# Side-Chain Substitutions in an Antibody Fv against an Arm DNA-Binding Domain

The target is an Arm DNA-binding domain-containing protein from Bacteroidota.

Target sequence: MMKSNQTLAILFWHRKSRVNKNGYAPIICRITIDGLEDEFWTAKKVHIDEWDIEDKRAVKGKDFKTVDSALDTIRVNLDAYFLVLRTQY

Starting antibody, heavy and light variable domains, each numbered sequentially: VH: QVQLEQSGAEVKKPGSSVKVSCKASGPNVTDDAISWVRQAPGQGLEWMGRIITNRELANYAQKFQGRVTFTADKSTATSYMELRSLKSEDTAVYYCARLDWDTDFESMDVWGLGTTVTVSS VL: DIVMTQSPLSLPVIPGEPASISCRSSQSVLNPFGFTQLDWYLQKPGQSPQLLIYLVSDRFSGVPDRFSGSGSGTDFTLTISRVEAEDVGVYYCLQGGFFSRYTFGGGTKLEIK

The predicted pose of the binder on its target:
Amino acid sequence: MMKSNQTLAILFWHRKSRVNKNGYAPIICRITIDGLEDEFWTAKKVHIDEWDIEDKRAVKGKDFKTVDSALDTIRVNLDAYFLVLRTQY
Amino acid sequence: QVQLEQSGAEVKKPGSSVKVSCKASGPNVTDDAISWVRQAPGQGLEWMGRIITNRELANYAQKFQGRVTFTADKSTATSYMELRSLKSEDTAVYYCARLDWDTDFESMDVWGLGTTVTVSS
Amino acid sequence: DIVMTQSPLSLPVIPGEPASISCRSSQSVLNPFGFTQLDWYLQKPGQSPQLLIYLVSDRFSGVPDRFSGSGSGTDFTLTISRVEAEDVGVYYCLQGGFFSRYTFGGGTKLEIK
């Protein structure tokens, strides 16, 4: 039985304060469920010049399609997990 | 090069609270997360939870939910663990440890020396 | 919570010989981000724990290459190719699980014969 008032929001953001010597910084996943939030490392990095701040995605560069595909997969996995939780009673 | 300095040993009576501090120093001390781990005498390591210090987002192990509170003071780079309603079985060494994302994941790469908390009547 | 079971509990070894420590989880520890947070820590006598291996098999900086980690699914192994006297202590595995709900194994005490 679903709890109809639960919400899931997923946001990816680029932690540029932790740029490495090659110009890459980690991507952080922020999860919000019913106004409660937490943050998790995605184990993905992207070059600081290759992250679109407004679209919150990797753009351009050698690795951007691989990174964006990984983020899409993470989003799908999280959405599926949240759906299962909502269908449990 | 990061170092974690913990507050000194404490002797407490059952039913009271203890608050242990963990101050980060060294380069890049704007740490993102601090874990708290305890070890009772002769026993293994027990994870208590962690706090993402710049957002004060805490996640507690189920065993401690409701009894422990993590806080952080960004201006002093100090994190705190407060354990309430102490029992004799809470006698342990309490460690803080940094979760290092520089290695592309959350592992405890730097540990404090530990704070001994003794709960006795 | 995921239970991590280590074996053996005590491991006496002769210096120069290999050693192997097993860690088994009660369920898969692959997280929804697509990686397995499985770490190994060593606590030498009278010291704080120290990180040896992260992400199942990656050696932390400064850790000798005689330490290696392996495994998948629910079964994980720490291997020391040639044990040295300085390796004495208690070894713990840690799963960094789903949504940072970490659990330690019970520990394996490595001792020199």
């Amino acid at each position: 039985m679903m709890k109809s008032n639960q919400t899931l929001a997923i946001l990816f953001w680029h932690r540029k304060s932790r740029v490495n010597k090659n110009g890459y910084a980690p991507i952080i996943c922020r999860i919000t469920i019913d106004g409660l939030e937490d943050e998790f490392w995605t184990a993905k990095k992207v070059h600081i010049d290759e992250w679109d701040i407004e679209d919150k995605r990797a753009v351009k560069g050698k690795d951007f399609k691989t990174v964006d595909s990984a983020l899409d997969t993470i989003r799908v996995n999280l959405d599926a997990y949240f759906l299962v939780l909502r269908t449990q009673y | 090069q990061v170092q974690l300095e913990q507050s000194g040993a404490e002797v407490k009576k059952p039913g009271s609270s203890v608050k242990v501090s963990c101050k980060a120093s060294g380069p890049n001390v704007t740490d993102d997360a601090i874990s708290w781990v305890r070890q009772a005498p002769g026993q293994g390591l027990e994870w208590m939870g962690r706090i993402i210090t710049n957002r004060e987002l805490a996640n507690y192990a189920q065993k401690f939910q409701g009894r422990v509170t993590f806080t952080a003071d960004k201006s002093t780079a100090t994190s705190y663990m407060e354990l309430r309603s102490l029992k004799s079985e809470d006698t342990a060494v309490y460690y803080c440890a940094r979760l290092d994302w520089d290695t592309d994941f959350e592992s405890m790469d730097v540990w404090g020396l530990g704070t001994t908390v003794t709960v006795s009547s | 919570d995921i239970v991590m079971t280590q074996s053996p509990l005590s491991l006496p070894v002769i210096p120069g010989e290999p050693a192997s420590i097993s860690c088994r989880s009660s369920q898969s520890v692959l997280n929804p981000f697509g990686f397995t947070q499985l770490d190994w820590y060593l606590q030498k006598p009278g010291q704080s724990p120290q990180l040896l291996i992260y992400l199942v098999s990656d050696r932390f900086s400064g850790v000798p290459d005689r330490f290696s980690g392996s495994g998948s699914g629910t079964d994980f192994t720490l291997t020391i190719s040639r044990v040295e006297a300085e390796d004495v202590g208690v070894y713990y595995c840690l799963q960094g699980g789903f949504f940072s709900r970490y659990t330690f194994g019970g520990g394996t005490k490595l001792e020199i014969k």

Every structure and every effect described here was computed by a structure prediction model; no binding was measured.

## 1. Heavy-chain L57→P with light-chain F99→W

The heavy-chain L57→P, light-chain F99→W variant should bind the target much less tightly than the starting antibody. L57, in CDR-H2, had lain against the target's strand residues E37, D38 and E39. F99, in CDR-L3, had covered I31, F40 and Y81. The model could not place the variant reliably, so its new contacts are unknown. Proline restricts the backbone, which may have disturbed CDR-H2, but the pair was not separated. The starting antibody remained the best design so far.

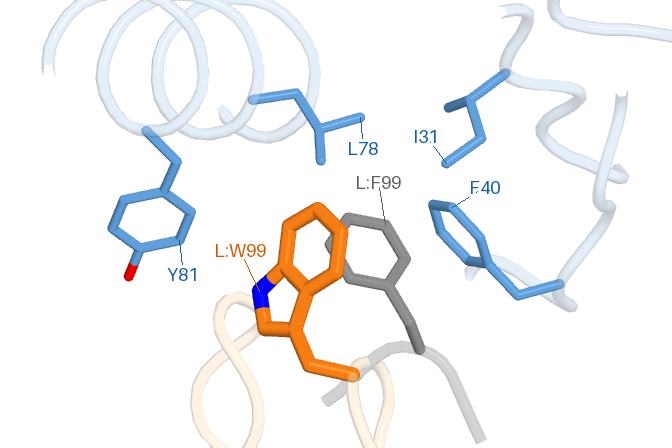
Close-up of light-chain F99→W near target residues I31, F40, L78 and Y81, with the old side chain in gray, the new one in orange and the target's residues in blue. Here and below, any dashes link polar atoms that lie close in one sampled model; the discussion ignores those that don't recur across predictions.

## 2. Heavy-chain D32→P

Predicted binding to the target after heavy-chain D32→P: improved, tentatively. In CDR-H1, D32 had formed a salt bridge with the target's loop residue R18. P32 could not replace it and made only marginal contact with R15. The modelled gains came in CDR-H3: the W101 backbone hydrogen-bonded to R15, and the T103 side chain hydrogen-bonded to the backbones of R18 and Y24. Those new bonds may have outweighed the lost salt bridge. This substitution was carried forward.

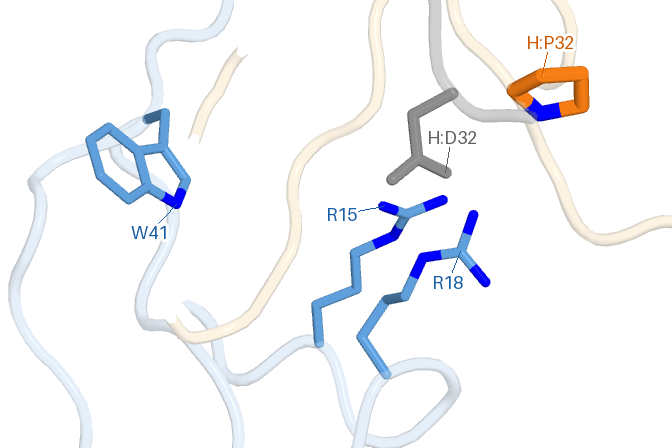
Close-up of heavy-chain D32→P near target residues R15, R18 and W41.

## 3. Heavy-chain A58→D with light-chain L55→M, F98→L and F99→W

These four substitutions, applied together to this binder, were predicted to yield a looser binder of the target than the best design so far. In CDR-L3, F98 had covered the greasy patch of I31, F40 and L78, while F99 only grazed L85. In the variant, W99 took over that patch and L98 touched nothing steadily. In CDR-L2, L55 lost its contact with W41 on becoming M55. In CDR-H2, D58 came only marginally near D38, a residue of like charge. CDR-H3 also lost backbone hydrogen bonds from W101 to R15 and from D102 to W41, along with the T103 bond to R18. Those losses may explain the result, but no single substitution can be blamed. None was kept.

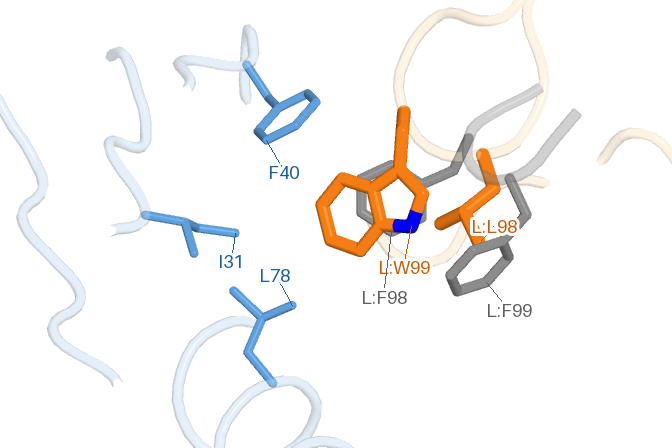
Close-up of light-chain F99→W and F98→L near target residues I31, F40 and L78, with the old binder laid onto the new pose.

## 4. Heavy-chain L57→V, A58→P and D102→G with light-chain F35→E

This four-part variant appears to impair binding to the target severely, according to the prediction. Before the change, L57 touched E37 and E39, and the D102 backbone hydrogen-bonded to W41. F35, in CDR-L1, rested on W41, T42 and A43, while A58 had no steady contact. The variant's pose was too uncertain to read. One plausible contributor is E35, which put a charge where an aromatic ring had met the largely nonpolar W41 and A43. The best design so far was unchanged.

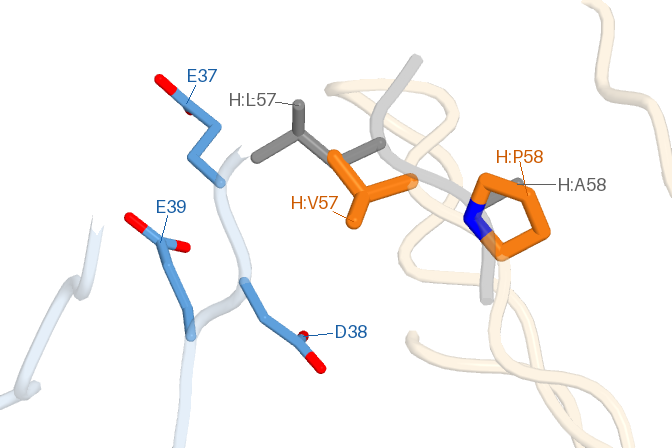
Close-up of heavy-chain L57→V and A58→P near target residues E37, D38 and E39.

## 5. Heavy-chain I52→P

The heavy-chain I52→P variant should bind the target far less tightly than the best design so far. I52, in CDR-H2, had sat against E39 on the target's strand. With proline there, the model gave no trustworthy placement of the antibody. This was a lone substitution, so the predicted loss belongs to it. Proline's rigidity may have upset the loop that also carries R50 and R55, both of which reach the acidic strand. The design was set aside.

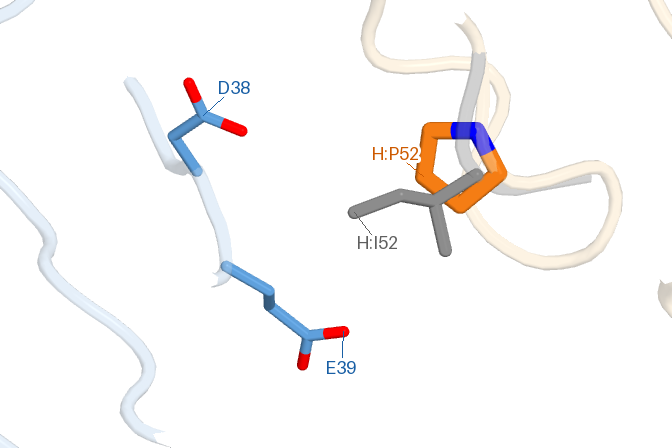
Close-up of heavy-chain I52→P near target residues D38 and E39, with the variant laid onto the earlier design's pose.

## 6. Heavy-chain D31→N, P32→E and D102→L with light-chain F99→N

Predicted binding to the target after these four substitutions: reduced, tentatively. E32 formed salt bridges with R15 and R18, and L102 lay against R18. Against that, the D31 backbone bond to R15 and the D102 backbone bond to W41 both disappeared. D100 lost its salt bridge with R18, and W101 lost its backbone bond to R15 and its contact with W41. N99 had no steady contact, though F99 had made little. The new charge pairs apparently did not repay the CDR-H3 losses. The best design so far kept P32.

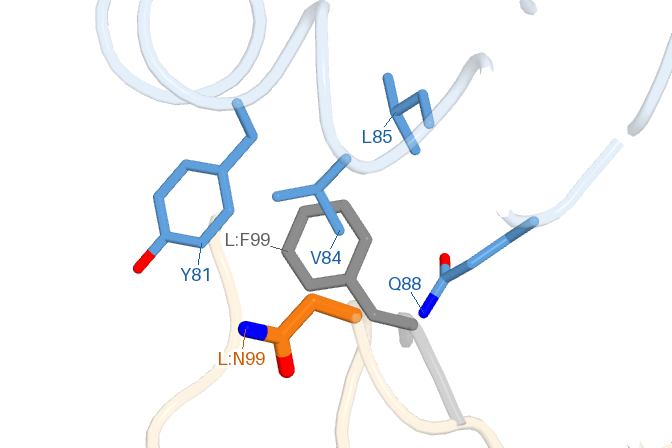
Close-up of light-chain F99→N near target residues Y81, V84, L85 and Q88.

## 7. Heavy-chain W101→V with D102→K

This pair, applied to the best design so far, was predicted to yield a looser binder of the target. W101, in CDR-H3, had spread over R15, I28, E39 and W41 while its backbone bonded to R15. V101 touched only R18. K102 made no steady contact, whereas D102 had offered a backbone bond to W41. F105 gained contact with W41, but the D31 bond to R15, the D100 salt bridge with R18 and the T103 bond to R18 were lost. Valine's smaller surface may account for part of this; K102 cannot be excluded. Neither substitution was retained.

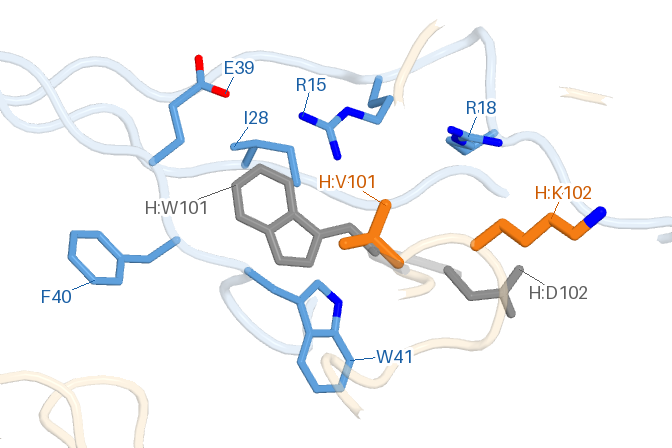
Close-up of heavy-chain W101→V and D102→K near target residues R15, R18, I28, E39, F40 and W41.

## 8. Heavy-chain I52→H and E106→Q with light-chain P32→V and F35→D

This combination appears, in the model, to impair binding to the target greatly. Four contact residues changed at once: I52 against E39, E106 against W41, F35 against W41, T42 and A43, and P32 against L78 and Y81, with a backbone hydrogen bond to N77 on the target's helix. No reliable pose emerged to show what replaced them. D35 again set a charge against a mostly nonpolar surface, a possible but unisolated cause. The best design so far stood.

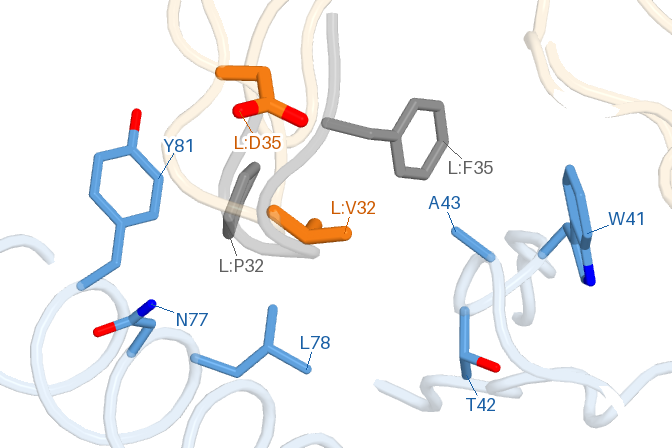
Close-up of light-chain P32→V and F35→D near target residues W41, T42, A43, N77, L78 and Y81.

## 9. Heavy-chain W101→Y

The heavy-chain W101→Y variant should bind the target less tightly than the best design so far. Y101 kept none of tryptophan's steady contacts with R15, I28, E39 and W41. Neighboring contacts went too: the backbone bonds from D31 to R15 and from D102 to W41, and the salt bridge between D100 and R18. Tyrosine is also aromatic but smaller, and perhaps could not span the same surface. W101 stayed in place.

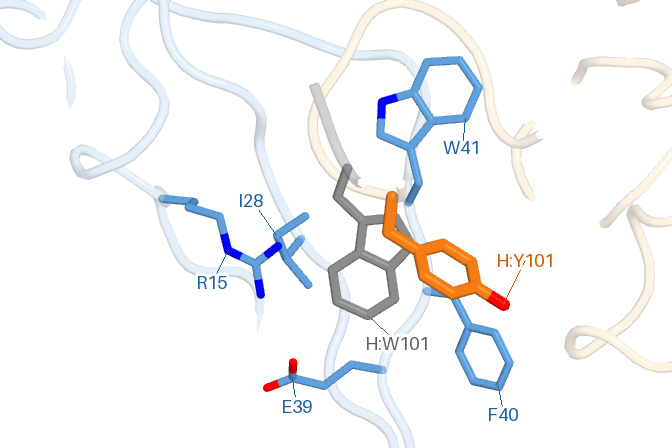
Close-up of heavy-chain W101→Y near target residues R15, I28, E39, F40 and W41.

## 10. Heavy-chain P32→E with light-chain F35→I

Predicted binding to the target after this pair: reduced, tentatively. E32 made a salt bridge with R18, and I35 kept its contact with W41 and A43 but not T42. The D31 backbone bonded to R18, N59 reached D38, and D102 lay against R18. Meanwhile D100 lost its salt bridge with R18, and W101 lost its backbone bond to R15 and its contact with E39. The added E32 charge may simply have competed with D100 for R18. The earlier design was kept.

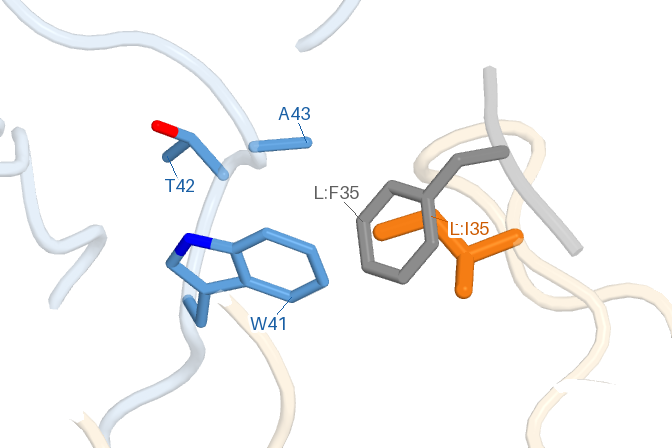
Close-up of light-chain F35→I near target residues W41, T42 and A43.

## 11. Heavy-chain I52→L, N54→Y and D100→I with light-chain F35→Y

These four substitutions, applied together, were predicted to yield a tighter binder of the target than the best design so far. L52 kept the contact with E39. Y54, where N54 had touched nothing steadily, reached W13 and E39 and hydrogen-bonded to E39. Y35 held F35's contacts with W41, T42 and A43 and added a hydrogen bond to the W41 backbone. I100 gave up salt bridges with R15 and R18, and W101 lost its contact with W41. The two tyrosines, each pairing a ring with a polar group, may have paid for those losses, though the shares are unknown. All four were carried forward.

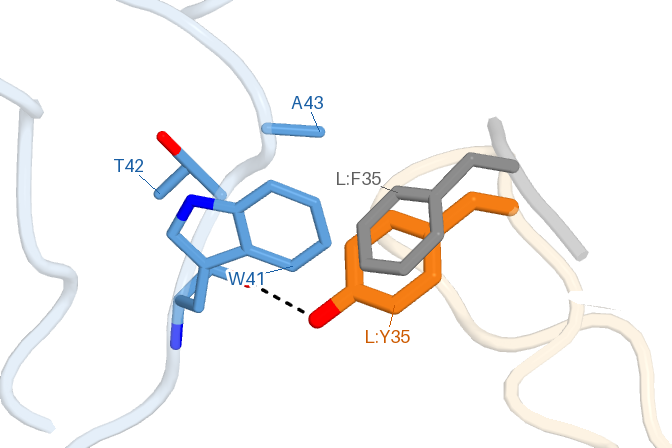
Close-up of light-chain F35→Y near target residues W41, T42 and A43.

## 12. Heavy-chain R50→M with L57→R

This CDR-H2 pair appears to impair binding to the target, by the model's estimate. R50 had formed a salt bridge with D38 and hydrogen-bonded to the E39 backbone; M50 made no steady contact. R57 still touched E37, as L57 had. D104 gained a salt bridge with K45, but backbone bonds from T30 and D31 to the R15 and R18 region were lost. Methionine cannot supply arginine's positive charge, a likely part of the deficit. The best design so far kept R50 and L57.

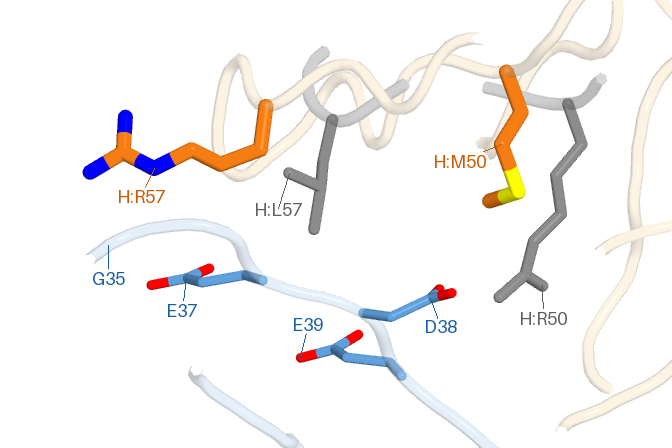
Close-up of heavy-chain L57→R and R50→M near target residues G35, E37, D38 and E39.

## 13. Heavy-chain L99→I

The heavy-chain L99→I variant should bind the target about as tightly as the best design so far. Neither L99 nor I99, in CDR-H3, touched the target steadily. Nearby, R55 met R30, I100 met R18 and W101 met W41, while backbone bonds from T30 and W101 to R18 vanished. Leucine and isoleucine are similar in size and polarity, which fits so small an effect. The substitution was not carried forward.

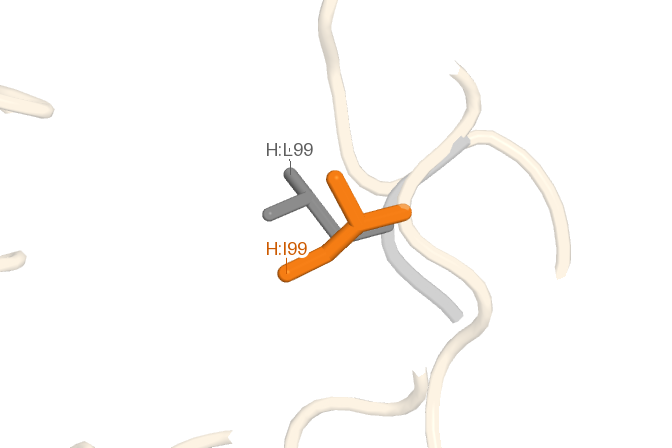
Close-up of heavy-chain L99→I, with no target residue close enough to be drawn.

## 14. Heavy-chain W101→E with F105→G

Predicted binding to the target after this pair: improved, tentatively. W101 had by now only a backbone bond to R18. E101 formed a salt bridge with R15, touched I28 and W41, and hydrogen-bonded to the W41 backbone. Position 105 grazed W41 both before and after. Elsewhere, V29 met R18, Y54 bonded to R30, and N59 bonded to the E37 backbone. Glutamate's negative charge suits R15, a plausible reason for the gain, although G105 was never tested apart. Both substitutions were carried forward.

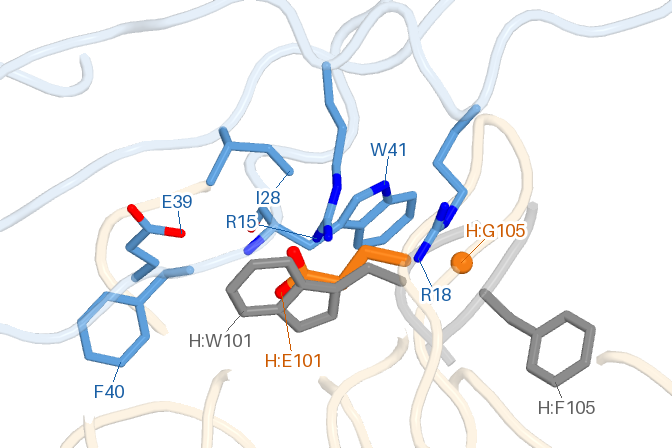
Close-up of heavy-chain W101→E and F105→G near target residues R15, R18, I28, E39, F40 and W41.

## 15. Heavy-chain T53→I with light-chain F98→I

This pair, applied to the best design so far, was predicted to yield a looser binder of the target. Position 53 had no steady contact before or after. F98 had covered I31, F40 and L78; I98 touched only Y81, while F99 shifted onto I31 and F40. The V29 and T30 contacts with R18 and the Y54 bond to R30 were also lost. Isoleucine lacks phenylalanine's broad ring, which may have left the patch less well covered. Neither substitution was kept.

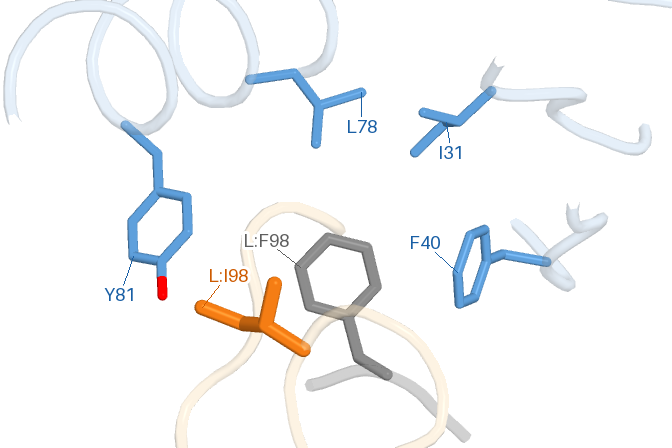
Close-up of light-chain F98→I near target residues I31, F40, L78 and Y81.

## The final design

The design from section 14 finished as the best, with predicted binding far stronger than the starting antibody's and an interface modelled with moderate confidence.

Final antibody, heavy and light variable domains: VH: QVQLEQSGAEVKKPGSSVKVSCKASGPNVTDPAISWVRQAPGQGLEWMGRILTYRELANYAQKFQGRVTFTADKSTATSYMELRSLKSEDTAVYYCARLIEDTDGESMDVWGLGTTVTVSS VL: DIVMTQSPLSLPVIPGEPASISCRSSQSVLNPFGYTQLDWYLQKPGQSPQLLIYLVSDRFSGVPDRFSGSGSGTDFTLTISRVEAEDVGVYYCLQGGFFSRYTFGGGTKLEIK

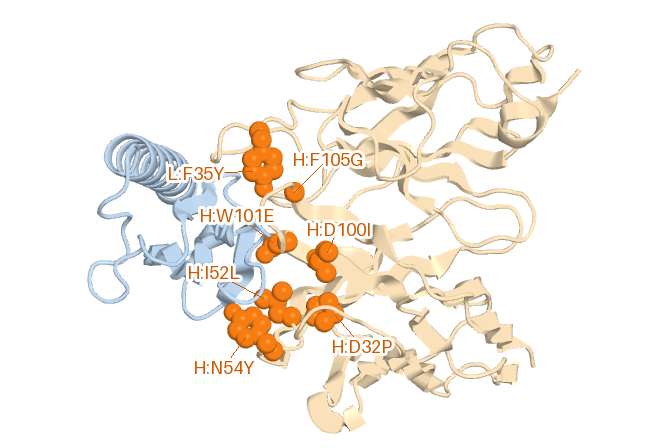
The whole final complex, with the target in pale blue, the binder in pale orange and the side chains that differ from the start shown as orange spheres.

## What this target wants from a binder

The predictions favor a heavy chain matched to the target's charges. Along the acidic strand E37–E39, they favor arginine at positions 50 and 55, though R50 was replaced only alongside L57 and R55 never was. Position 52 favors leucine or isoleucine; proline there was predicted to be very damaging. L57 is best left alone, since every replacement came out worse, always in company. Tyrosine at 54 looks useful, but arrived with three other changes.

Near the basic loop residues R15 and R18, more negative charge is not automatically better. Proline outdid aspartate at heavy-chain position 32, and both designs that put glutamate there fared worse. At 101, glutamate did well once I100 was present, while tyrosine and valine did poorly in the earlier background. D102 is worth keeping for its backbone bond to W41, though its replacements were never tested alone.

The light chain should offer aromatic rings to the nonpolar surface: F98 over I31, F40 and L78, and tyrosine at 35 beside W41. Acidic residues at 35 appeared only in designs predicted to be much worse. Replacing F98 or F99 never helped, but always came with other changes.